Client: The target is a DUF5615 domain-containing protein from Chloroflexota.

Target sequence: MAAVTTRLYIALYTDADVNGKLASQIRKHGYDAVSAYEVGNAGFDDGQQIEYAIQQERAILTHNAQDFEPLYEKYWNEGREHWGIIISDQMPIGEMLRRLLRLLDSVDSGEMRNGLRHLGEFK

Starting nanobody: QVQLQESGGGLVQPGGSLRLSCAASGFDFKYYLMSWVRQAPGEGREWVSSITFTGIVTYYADSVKGRFTIARDNVKNTLYLLMDSLKSDDTAVYYCARTDSVRGPYASWGQGTQVTVSS

Predicted complex (target, then binder):
């Protein structure tokens, strides 16, 4: 069996409910991000979105706490690993970008692994 | 400064009930997972319960499941633990904790509130 080396920095996947331009703005700042729109996943349900993020070794960013908090619980109870779930309130894209850059700079991929964080803490 | 202040502990008979409160200040409470942890005399700390940002999902240790209820009020910045059907094994100092994950590690702790269950 070969071990997969985890990236030091979080690689991000933005859910379809997140502004589709956010991922490209994050990439302009040197971080790894893709959006559901960019990869043709805008029609995926929440379970499909998180499964895709897991397959791509990416943390998922979403505005949908109501559906993703129970998904986090499901994965926690099943012992199923994921690369992390980041919840965000709706906010202007500039503020969201600023908070995401703080998160990406201060939380490494290991710390985010199997975690649940709220973007609001990164003001 | 992050501050967590527990209250509501006391002496209660077996089968009794208590409501613990934890007043939070110095941080934006609604953005953090919150937990209750307890420490019985001569023992290490034992995780009791956790609650997600919105309060939609709650977690309980097997030893308290069905008897304890965790809740939060994000307007009042207060965490609660409603304890019913108390047993002598529930005697402990109860701590409110802020955390980045359901079972720790815990970054901030309160001073604790003593719960004593005895006849």
């Amino acid at each position: 069996m070969a071990a997969v080396t985890t990236r030091l920095y979080i690689a991000l996947y933005t859910d379809a409910d997140v502004n589709g331009k956010l991922a490209s703005q994050i990439r302009k700042h040197g971080y790894d991000a893709v959006s559901a729109y960019e990869v043709g996943n805008a029609g995926f349900d929440d379970g499909q979105q998180i499964e895709y993020a897991i397959q791509q070794e990416r943390a998922i960013l979403t505005h949908n706490a109501q559906d993703f908090e129970p998904l986090y619980e499901k994965y926690w109870n099943e012992g199923r690993e994921h690369w992390g779930i980041i919840i965000s309130d709706q906010m202007p894209i500039g503020e969201m970008l600023r908070r995401l850059l703080r998160l990406l700079d201060s939380v490494d991929s290991g710390e985010m692994r199997n975690g649940l964080r709220h973007l609001g803490e990164f003001k | 400064q992050v501050q967590l202040q527990e209250s509501g502990g006391g002496l209660v008979q077996p089968g009794g009930s208590l409501r613990l409160s934890c007043a939070a200040s110095g941080f934006d409470f609604k953005y953090y997972l919150m937990s209750w942890v307890r420490q019985a005399p001569g023992e290490g700390r034992e995780w009791v319960s956790s609650i997600t940002f919105t309060g939609i999902v709650t977690y309980y240790a097997d030893s308290v499941k069905g008897r304890f209820t965790i809740a939060r009020d994000n307007v009042k910045n207060t965490l609660y633990l409603l304890m019913d059907s108390l047993k002598s094994d529930d005697t402990a100092v109860y701590y409110c904790a802020r955390t980045d994950s359901v079972r720790g590690p815990y970054a901030s702790w309160g001073q604790g509130t003593q719960v004593t269950v005895s006849s």

Consultant: Every effect described here rests on how a structure prediction model rates the interface, so structures and outcomes alike are computed, not measured.

Client: Numbering each chain sequentially, what does F to S at position 53, in the binder's CDR2, do?

Consultant: That variant ranks far lower than the starting design. F53 rests against the target's I87, L116, R117 and H118, whereas with serine the model cannot place the binder reliably. This patch probably needs more nonpolar bulk than serine offers. The starting sequence remains the working design.

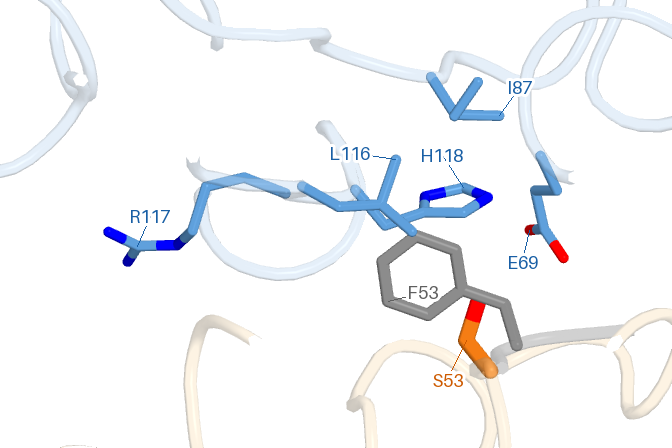
F to S at binder position 53, with the old side chain gray, the new one orange, and target E69, I87, L116, R117 and H118 blue. Only one of the repeated predictions is pictured each time, with dashes for its possible hydrogen bonds; the text follows the consensus of the predictions, so the two can differ.

Client: What about Y to F at position 59, also in CDR2?

Consultant: It is predicted to bind more tightly and becomes the working design. Y59 lies against E73 and W76 on a target helix. F59 keeps both and adds the target's Y72, while the binder's framework W47 now reaches W76. Removing the hydroxyl may let these aromatic rings settle together more closely.

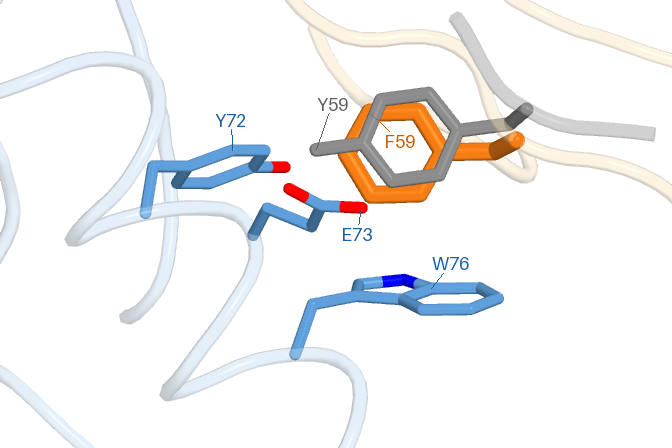
Y to F at binder position 59, beside target Y72, E73 and W76.

Client: And L to Y at position 33, in CDR1?

Consultant: This is expected to be a much weaker binder, so L33 stays. Leucine touches the target's L116, and tyrosine touches both L116 and Y72. Those contacts don't explain the drop, though the larger ring may be hard to accommodate.

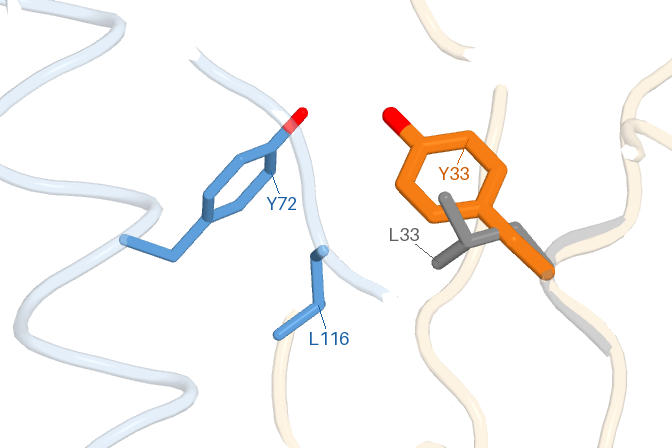
L to Y at binder position 33, with target Y72 and L116.

Client: How does F to Q at position 59 fare?

Consultant: It ranks lower, and F59 is kept. Where the ring meets the target's Y72, E73 and W76, glutamine only grazes E73, W76 and N77. The binder's W47 also loses W76, and its D100 loses a salt bridge to the target's R117. A flexible polar amide seems a poor partner for this aromatic surface.

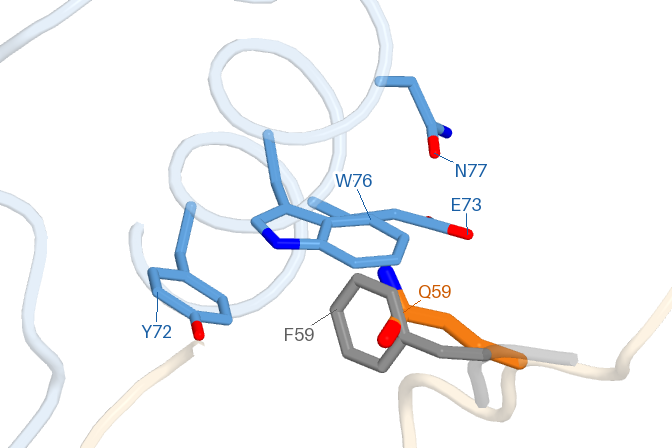
F to Q at binder position 59, near target Y72, E73, W76 and N77.

Client: In CDR3, what happens with D to H at position 100?

Consultant: The variant is expected to be a stronger binder, and H100 joins the working design. Aspartate forms a salt bridge with the target's R117 but sits near the similarly charged E121. Histidine hydrogen bonds to both, still leans on R117, and bonds backbone to backbone with the target's L116. The gain may come from that backbone pairing and from relief of the repulsion.

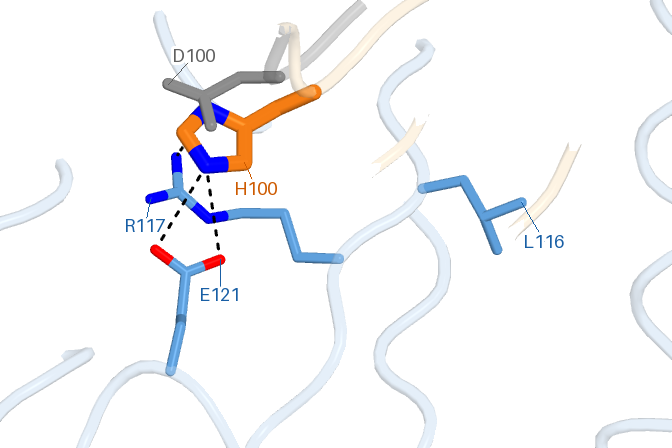
D to H at binder position 100, with target L116, R117 and E121.

Client: And H to Y at position 100?

Consultant: It ranks about the same, so H100 stays. Tyrosine keeps the backbone bond to the target's L116 and the packing against R117, without histidine's hydrogen bonds to R117 and E121. That suggests those side-chain bonds are dispensable.

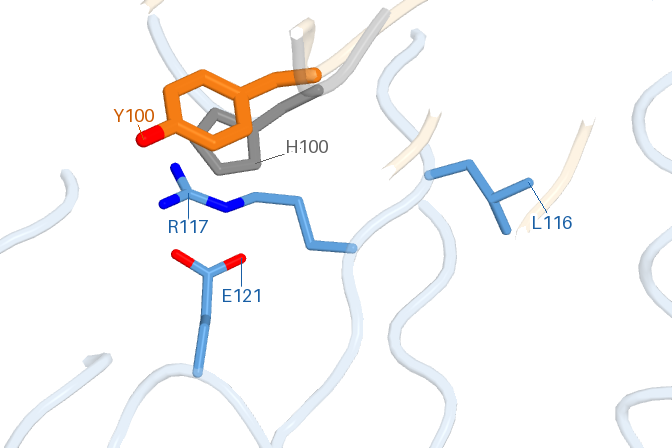
H to Y at binder position 100, with target L116, R117 and E121.

Client: What about the neighboring change, S to P at position 101?

Consultant: Binding is predicted to be weaker, and S101 is retained. Serine hydrogen bonds to the backbone of the target's N114, while proline, which has no donor, merely brushes N114 and Y72. The binder's H100 also loses its bond to the target's E121. The missing serine bond or proline's constraint on the loop could be responsible.

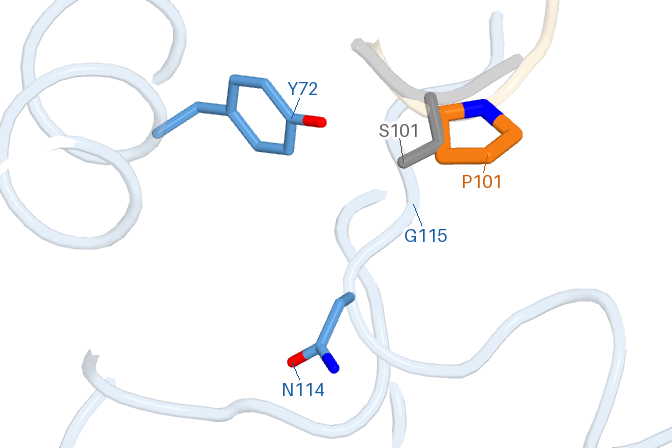
S to P at binder position 101, near target Y72, N114 and G115.

Client: Suppose Y to V at position 32, in CDR1, comes with T to S at position 52, in CDR2?

Consultant: Predicted binding is essentially unchanged, and neither change is adopted. V32 touches the target's E121 as tyrosine does. S52 keeps threonine's hydrogen bond to the target's E69 but loses contact with L116, and the binder's H100 loses its bond to E121. Together, the smaller side chains appear tolerated.

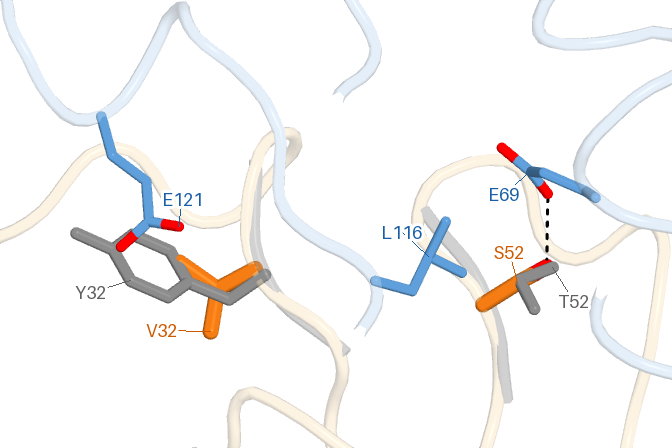
Y to V at binder position 32 and T to S at 52, with target E69, L116 and E121.

Client: What about Y to N at position 31 with Y to R at position 32, both in CDR1?

Consultant: The pair ranks lower, so both tyrosines stay. Y31 lies against the target's H118 and G120, whereas N31 hydrogen bonds to H118 and loses G120. R32 still touches the target's E121, but no salt bridge appears. The binder's H100 loses its E121 bond, and its K30 comes near the target's K123, another positive charge. Lost packing or repulsion may contribute, but neither change can be blamed alone.

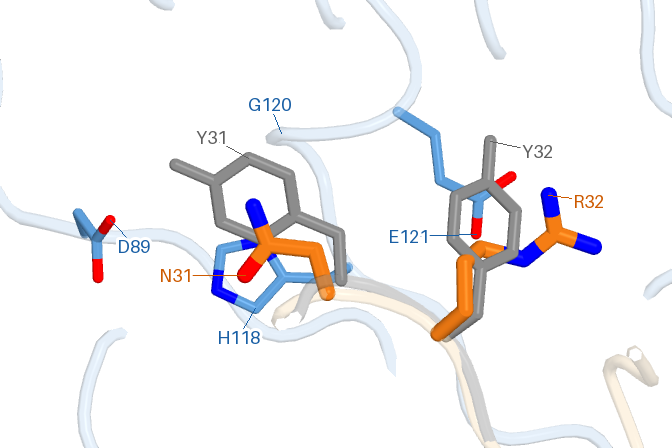
Y to N at binder position 31 and Y to R at 32, with target D89, H118, G120 and E121.

Client: How does H to E at position 100 compare?

Consultant: It is predicted to bind more weakly and is set aside. Glutamate makes a salt bridge with the target's R117 but loses the bonds to E121 and the L116 backbone. The binder's V102 also loses a backbone hydrogen bond to the target's Y72. As with aspartate, pairing charges with R117 seems worth less than the backbone fit.

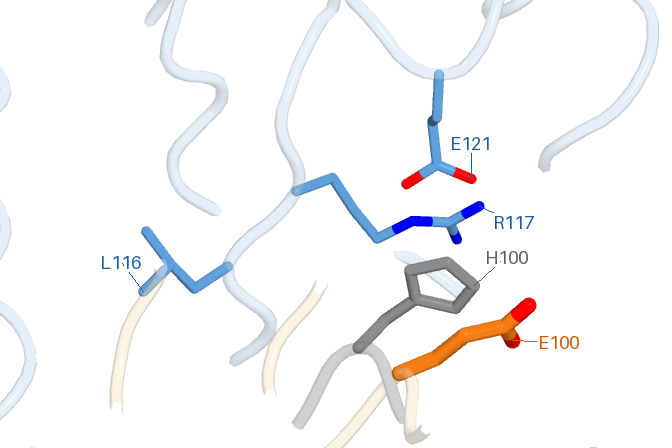
H to E at binder position 100, with target L116, R117 and E121.

Client: And Y to F at position 32, by itself?

Consultant: The ranking hardly moves, and Y32 remains. Either ring rests on the target's E121, so the hydroxyl appears to add little.

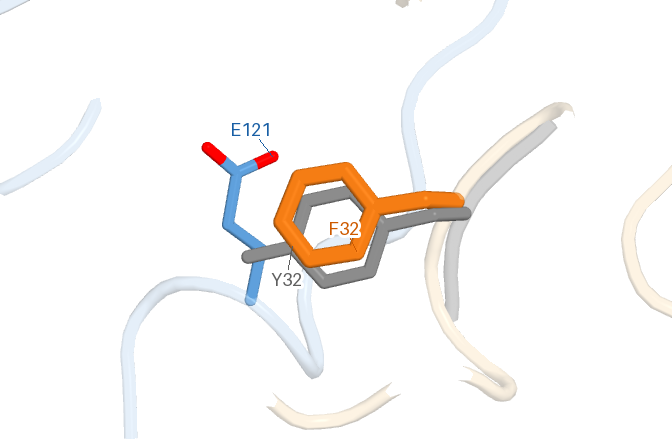
Y to F at binder position 32, beside target E121.

Client: What does T to V at position 52 do?

Consultant: It is expected to bind about as well, and T52 stays. Valine has a similar shape but no hydroxyl, and it keeps contact with the target's L116 while losing the hydrogen bond and packing with E69. The binder's T54 also stops packing against E69. The bond from position 52 therefore looks optional.

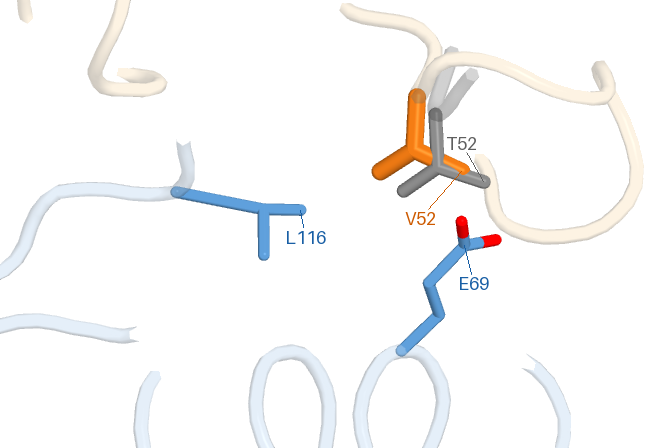
T to V at binder position 52, with target E69 and L116.

Client: What about H to M at position 100?

Consultant: This variant ranks lower, leaving H100 in place. Methionine only skims the target's G115, L116 and R117, with none of histidine's hydrogen bonds. The two residues that fare best here, histidine and tyrosine, both have flat rings, which may lie against R117 in a way that supports backbone pairing with L116.

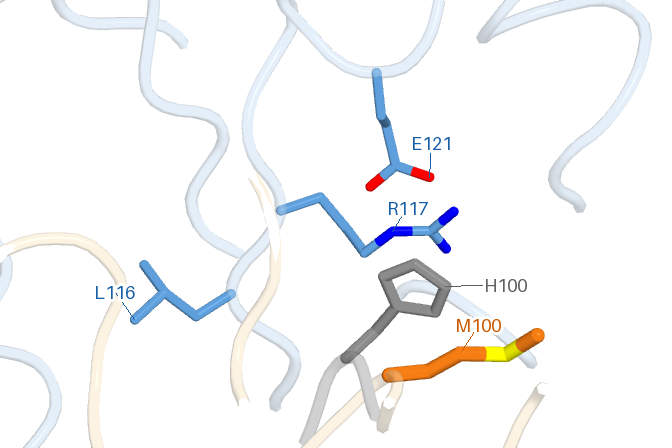
H to M at binder position 100, with target L116, R117 and E121.

Client: And F to V at position 59, together with R to Q at position 103 in CDR3?

Consultant: It ranks roughly level with the working design, and neither change is carried forward. V59 keeps the target's E73 and W76 but loses Y72, while Q103 touches W76 as arginine does. Position 59 may need nonpolar character more than a ring, although the two changes could offset each other.

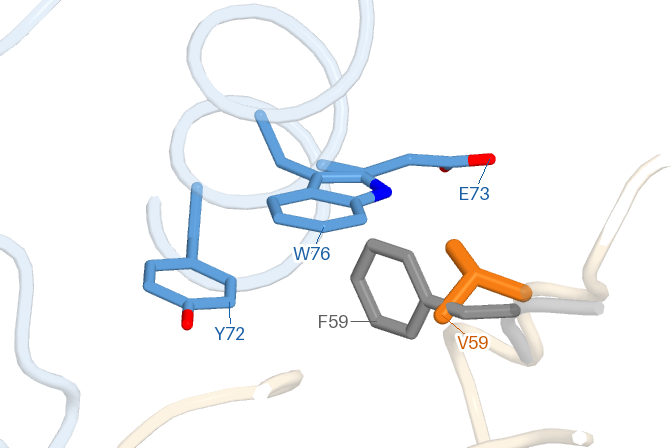
F to V at binder position 59, beside target Y72, E73 and W76.

Client: What happens with F to L at position 53 plus R to P at position 103?

Consultant: The variant is predicted to bind more tightly and becomes the working design. L53 holds on to the target's L116 and H118 but gives up I87 and R117. P103 loses arginine's contact with the target's W76 and has no consistent partner, yet the binder's V102 gains a backbone hydrogen bond to W76. Proline may shape the loop favorably, or leucine may fit better, but their effects can't be separated.

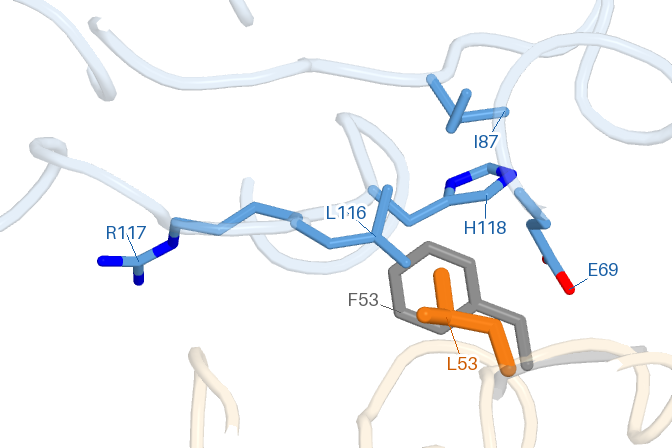
F to L at binder position 53, with target E69, I87, L116, R117 and H118.

Client: Which design ranks highest overall?

Consultant: That one, which ranks far higher than the start. It carries F to L at position 53, Y to F at 59, D to H at 100 and R to P at 103.

Final sequence: QVQLQESGGGLVQPGGSLRLSCAASGFDFKYYLMSWVRQAPGEGREWVSSITLTGIVTFYADSVKGRFTIARDNVKNTLYLLMDSLKSDDTAVYYCARTHSVPGPYASWGQGTQVTVSS

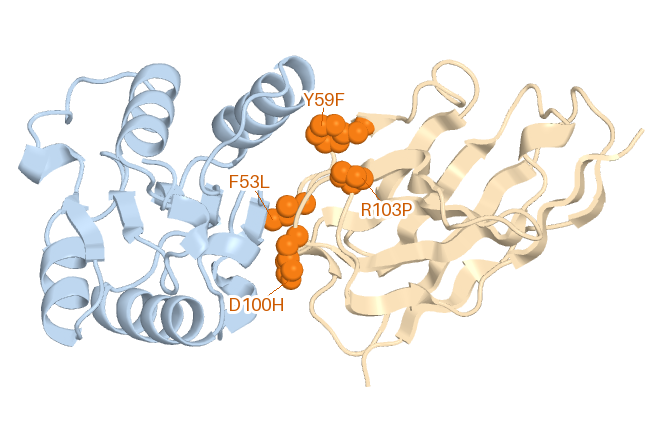
The final complex, with the target pale blue, the binder pale orange and side chains that differ from the start as orange spheres.

Client: So what does this target want from a binder?

Consultant: The predictions favor nonpolar contact on two surfaces. On the target strand from L116 to H118, they favor leucine or phenylalanine at binder position 53, leucine at 33, and histidine or tyrosine at 100, with its backbone paired to L116. On the target helix bearing Y72, E73 and W76, they favor a nonpolar residue such as phenylalanine at 59, alongside the binder's W47 and V102. P103 is favored in combination with L53.

The binder's T54, I56 and V57 cover the area around target E69 and P70, and its D28 pairs with target K123, but no variant tests these. Binder positions 32 and 52 tolerate some substitution.

The predictions disfavor serine at 53, tyrosine at 33, glutamine at 59, an acid or methionine at 100, proline at 101, and N31 combined with R32. An extra contact or salt bridge does not by itself mean tighter predicted binding.